Client: The target is FabG, a 3-oxoacyl-(acyl-carrier-protein) reductase.

Target sequence: MGLYAMTKASVIMMTKVIARELGGSSVRCNCICPGLTETRFSRVLLETPELHEHYVNKTPLGRHALPDEIVGLALYLASDASGYVTGAVIPCDGGFSI

Starting minibinder: DPDIESMRIYLHEDDNGKPYLEIELRKKDGTVIRILFIIDDDGDLIVIIIITDPNGNITIIIILFQ

Co-folded model of the target and the binder:
Amino acid sequence: MGLYAMTKASVIMMTKVIARELGGSSVRCNCICPGLTETRFSRVLLETPELHEHYVNKTPLGRHALPDEIVGLALYLASDASGYVTGAVIPCDGGFSI
Amino acid sequence: DPDIESMRIYLHEDDNGKPYLEIELRKKDGTVIRILFIIDDDGDLIVIIIITDPNGNITIIIILFQ
């Protein structure tokens, strides 16, 4: 299995493997799974009112995310405040996946 | 970015010749931040952030956009 044949599930598993195998070498590895975020890749969904409304209605926070809202979690995981956090797979999706 | 000493941008190829982007940021304190932008086989963006501090601690953050 090459690095370049990755699926979302394989990236999640790789996060946990890296954390397990390299934690003793002062390496932390965590994964963020954003929900619908205003990026150029999600533009089609955001510009399609029926699909956007369906997403918003299913999401407990009732809106899509701005990129800065994903960045905040990334900054936490980059900082010493998360020094005991490794191997974590964290949805940041306004509650969509629950 | 007042703490950023340098920024370099690299275009790489994976084993299949598929391009991906790397941004390397070096901070004045010796911290190196590497950010990889990869499009997976489904066309979704993967961002990998690798932070190496001057003491050798490594922090990896993977963002799986949908």

Consultant: All structures and binding changes here come from computational prediction, with nothing measured in the lab.

Client: With the starting binder as the template, is D41T+I62V+L64V harmful or helpful?

Consultant: Neither; it is predicted to be roughly neutral, so the template stays. On the binder's last strand, V62 and V64 preserve the backbone hydrogen bonds to target N30 and I32. V64 trades contact with target V11 and I12 for K8, while loop residue T41 adds hydrogen bonds to target M6. Gains and losses may cancel.

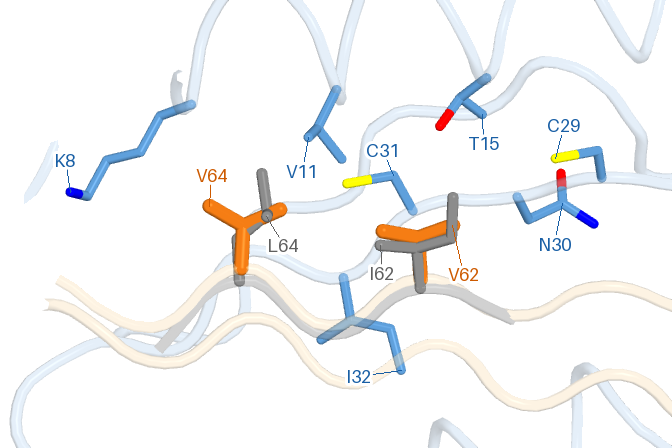
I62V+L64V near target K8, V11, C31 and I32, with old side chains gray, new ones orange and target residues blue. Throughout, dashed lines are the polar contacts of just the one model drawn; only those that persist from model to model count as bonds in the text.

Client: Where does E5K+L25I+L64P stand relative to the template?

Consultant: Level in predicted binding, and it is not adopted. Binder positions 5 and 25 lie off the interface. Proline has no amide hydrogen to donate, and P64 loses the backbone bond to target I32, though it touches K8, V11 and C31. That bond appears dispensable here.

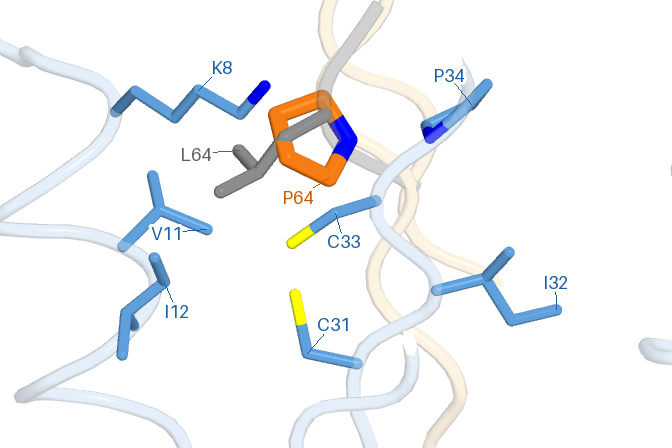
L64P near target K8, V11, C31 and I32.

Client: Is L45T+L64R+F65Y predicted to strengthen or weaken binding?

Consultant: To weaken it. T45 gives up leucine's contact with target F41, and R64 brings a positive charge beside target K8, whose salt bridge with binder D40 disappears. Y65 still meets target P34. Lost nonpolar contact and charge repulsion are both plausible causes.

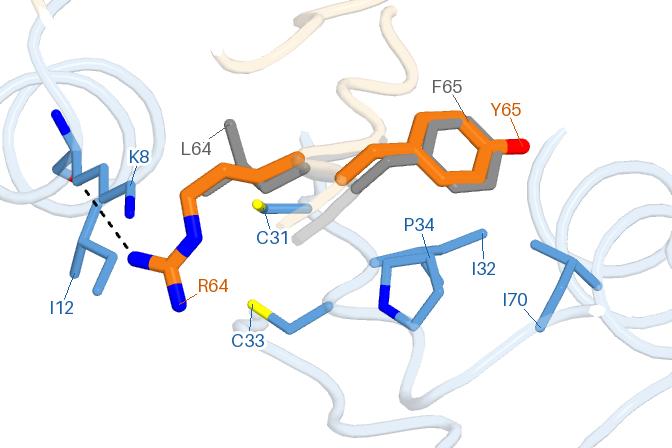
L64R+F65Y near target K8, I12, P34 and I70.

Client: What's the binding outcome of D1L+K18R+L25I?

Consultant: A predicted improvement, and this candidate becomes the template. None of these binder residues makes lasting contact with the target, before or after, so the contacts do not explain the gain.

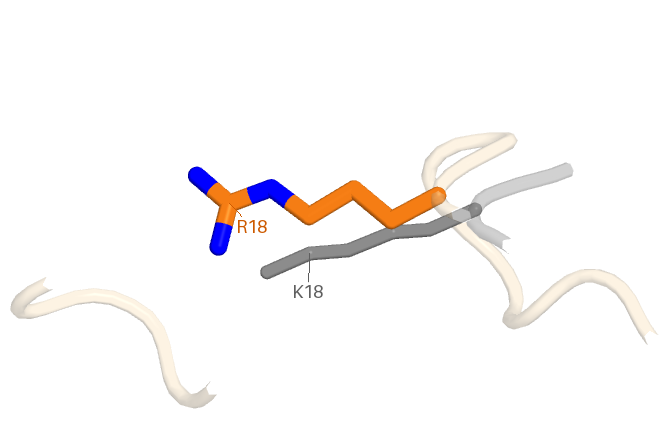
K18R, with no target residue close enough to be drawn.

Client: Is I51W+I62T+I63L expected to gain affinity?

Consultant: No, predicted affinity falls sharply. W51 still touches target A78, but T62 loses target C31 and L63 loses P34. Threonine is about the size of the valine tolerated earlier, so its polar hydroxyl may suit this nonpolar patch poorly, though the other swaps could contribute.

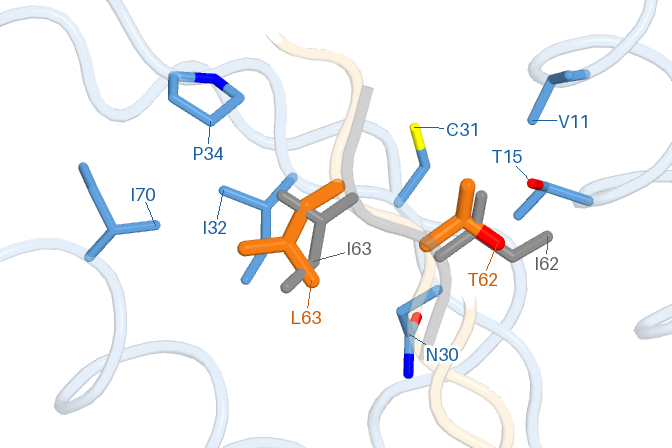
I62T+I63L near target V11, C31, I32 and P34.

Client: Does D40W+T59I+Q66I help or harm the complex?

Consultant: It is predicted to be very harmful, and the binder sits differently on the target. W40 rests against target T7, with no charge to pair with K8. I59 makes a backbone bond to target R28, and terminal I66 only grazes the surface. The changed pose makes blame hard to assign.

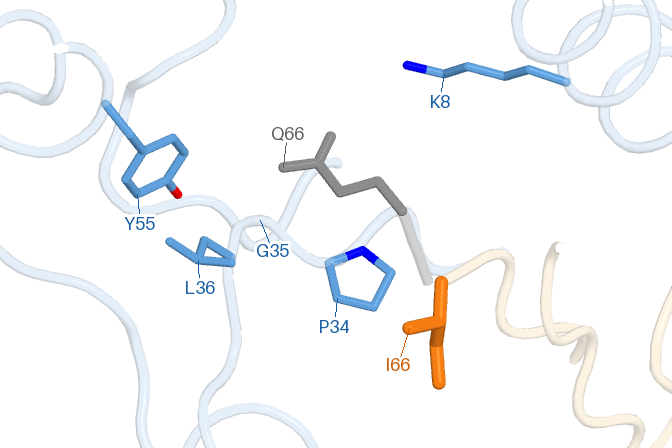
Q66I near target K8, P34, G35 and L36.

Client: How does D40E+N57E+I63M compare with the template?

Consultant: It falls behind in predicted binding. E40 keeps the negative charge yet loses the salt bridge to target K8, suggesting that side-chain length matters. M63 holds target I32 but lets go of P34. E57 gains contact with target S26, apparently too little to compensate.

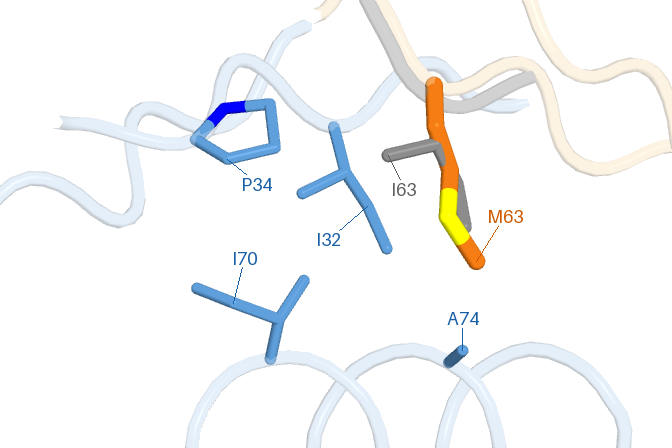
I63M near target I32, P34, I70 and A74.

Client: Should G56H+T59L+Q66I bind more strongly or more weakly?

Consultant: Much more weakly, the prediction says. H56 stays clear of the target, while L59 gains contact with target R28 and A78, and I66 with K8. Meanwhile binder I51 loses target A78, and binder I63 loses I32. The new contacts may come at the expense of the existing fit.

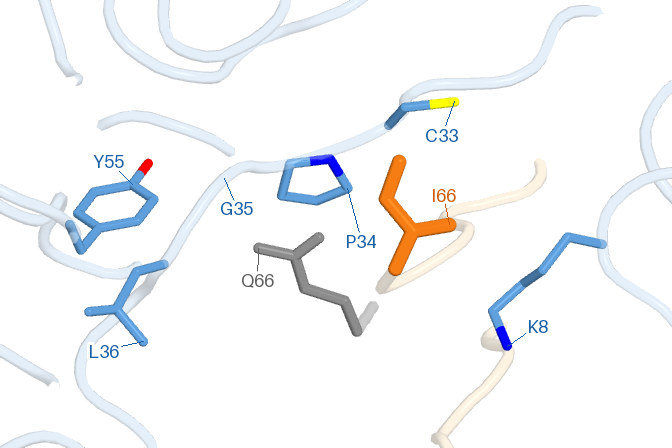
Q66I near target K8, C33, P34 and G35.

Client: What does I9R+E13V+I62F do to binding?

Consultant: It brings a predicted improvement and becomes the template. R9 and V13 lie off the interface. F62 keeps isoleucine's backbone bonds and its contacts with target V11 and C31, and also reaches C29 and helix residues T15 and I18. Binder F65 picks up target I70 too. The ring probably fills the space between target helix and strand better, although no candidate tests it alone.

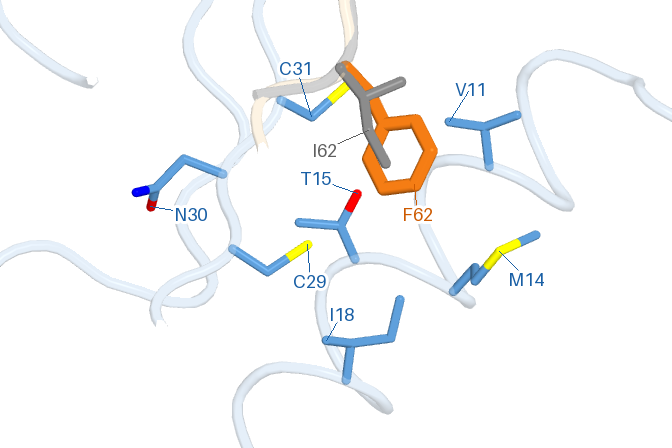
I62F near target V11, T15, I18, C29 and C31.

Client: Would I38T+D40E+F62K raise predicted affinity?

Consultant: No, it lowers it greatly. K62 retains the backbone bonds but loses target T15, I18 and C29, and puts a charge in a largely nonpolar site, which is probably costly. E40 again fails to pair with target K8, and T38 loses a faint touch on target M6.

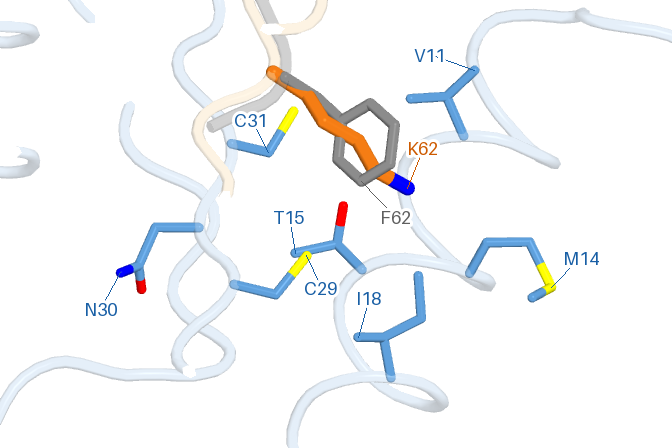
F62K near target V11, T15, I18, C29 and C31.

Client: Is R18K+I58A+F65E helpful or harmful?

Consultant: Very harmful, by the prediction. K18 is off the interface, and A58 keeps its backbone bonds to target S26 and R28 and its contact with V27. E65, however, loses target T37 and I70 and only brushes P34, while binder I39 and L45 leave target F41. A carboxylate is probably a poor substitute for the ring on that surface.

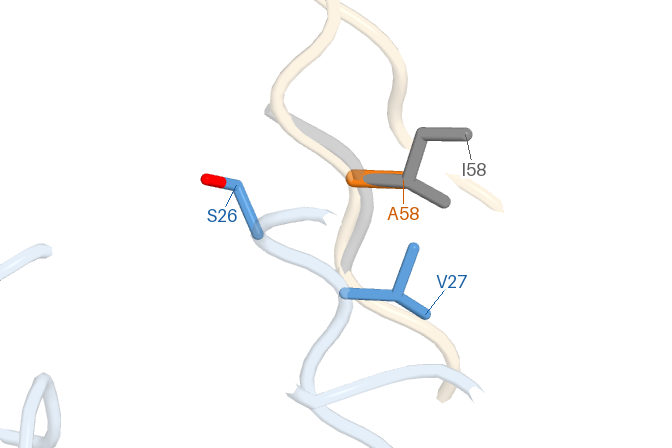
I58A near target S26 and V27.

Client: Where does D44A+F62W+I63K land against the template?

Consultant: Far behind in predicted binding, with no reliable placement of the binder, so the new contacts are unknown. A44 removes a salt-bridge partner of target K8, W62 may be too large for its site, and K63 puts a charge where isoleucine met target I32 and P34. Any of these could matter.

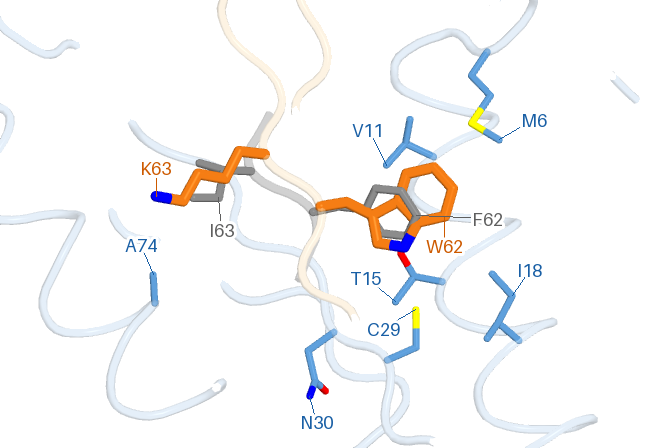
F62W+I63K near target V11, T15, I18, C29 and A74.

Client: Does D40L+I46Q+F62M strengthen or weaken binding?

Consultant: It is predicted to weaken it. L40 exchanges the salt bridge to target K8 for contact with M6, and Q46 shifts from target M6 to V11. M62 is nonpolar but misses target T15 and I18, hinting that shape matters there as well as hydrophobicity.

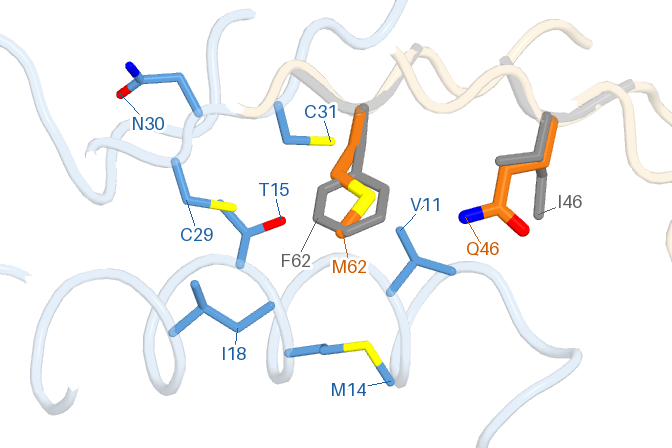
F62M+I46Q near target V11, T15, I18, C29 and C31.

Client: What's the outcome for T59A+F65L+Q66N?

Consultant: A reduction in predicted binding. A59, like threonine, only skims the target. L65 keeps target P34 but loses T37 and I70, and binder I39 leaves target F41. New hydrogen bonds, from L65 to target K8 and N66 to target T39, seem not to repay the lost packing.

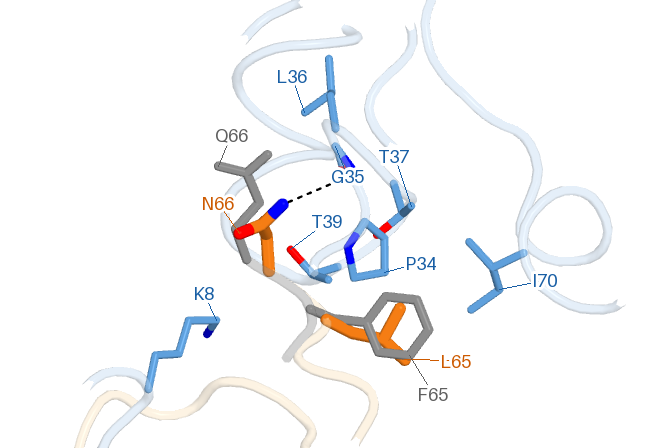
F65L+Q66N near target K8, P34, T37, T39 and I70.

Client: Is G43V+I58Y+F65T a predicted gain in affinity?

Consultant: No, it is a large predicted loss. V43 gains contact with target F41, and Y58 keeps isoleucine's contacts with target S26, V27 and R28. T65 loses target T37 and I70 and hardly reaches P34. That may be the cost, though replacing a flexible glycine could also strain the binder.

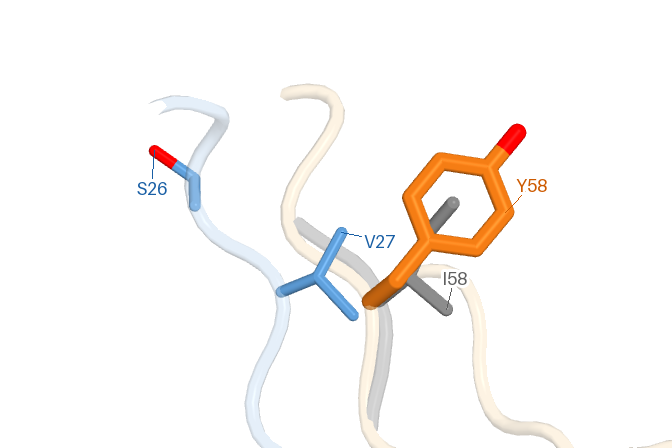
I58Y near target S26 and V27.

Client: Does D15N+I51L+F65T harm or help?

Consultant: It is predicted to do harm. N15 is away from the target, L51 loosens the contact with target A78, and binder L45 loses target F41. T65 again gives up target T37 and I70. The drop is smaller than in the previous candidate, so the accompanying swaps seem to matter too.

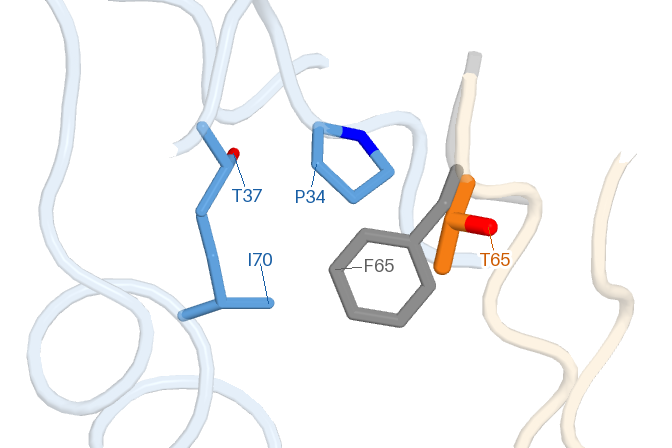
F65T near target P34, T37 and I70.

Client: How does I61F+I63W+L64W stand against the template?

Consultant: Far behind in predicted binding, and no dependable complex emerges. In the template, these strand residues lie against target I32, P34, L77 and A78 on one face, and K8, V11, I12 and C31 on the other. The added bulk may keep the binder and target strands from pairing.

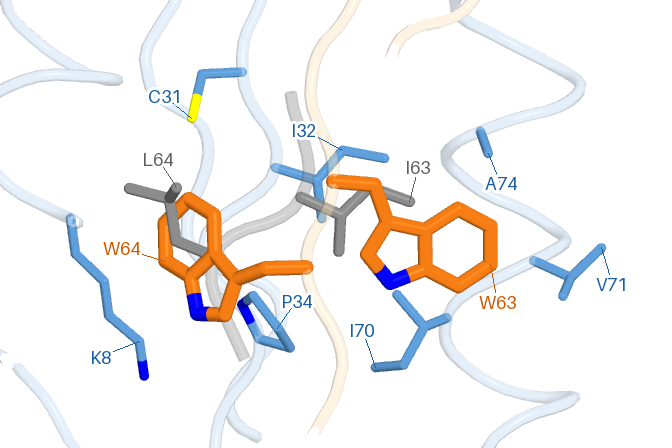
L64W+I63W near target K8, C31, I32, P34 and I70.

Client: Which design comes out best overall?

Consultant: The one carrying D1L+K18R+L25I and I9R+E13V+I62F. It is predicted to bind far better than the starting binder, with a confidently modelled interface.

Its sequence: LPDIESMRRYLHVDDNGRPYLEIEIRKKDGTVIRILFIIDDDGDLIVIIIITDPNGNITIIFILFQ

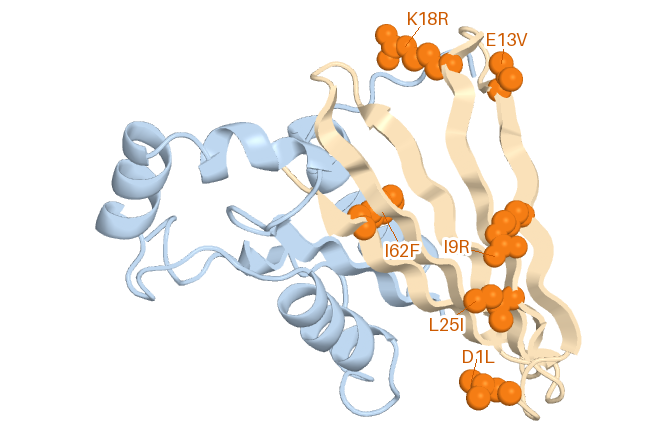
The whole final complex, with the target pale blue, the binder pale orange and side chains that differ from the start as orange spheres.

Client: What does this target want from a binder?

Consultant: The predictions favor a strand that pairs with target S26 to I32 through the backbone of binder positions 58, 60, 62 and 64, with nonpolar side chains on both faces. Phenylalanine looks best at 62, reaching target T15 and I18, and at 65, covering target P34, T37 and I70. They favor keeping isoleucine at 58, 60, 61 and 63, and a modest nonpolar residue at 64, where valine and proline also appear tolerated.

Around that strand, they favor aspartates at binder 40 and 44 for target K8, and aliphatic residues at 39 and 45 for target F41, at 46 for M6 and at 51 for A78.

They argue against polar or charged residues at binder 62, 63 and 65, against tryptophan at 62 to 64, and against replacing D40, even with glutamate. Every candidate combines swaps, so these preferences for single positions remain inferences.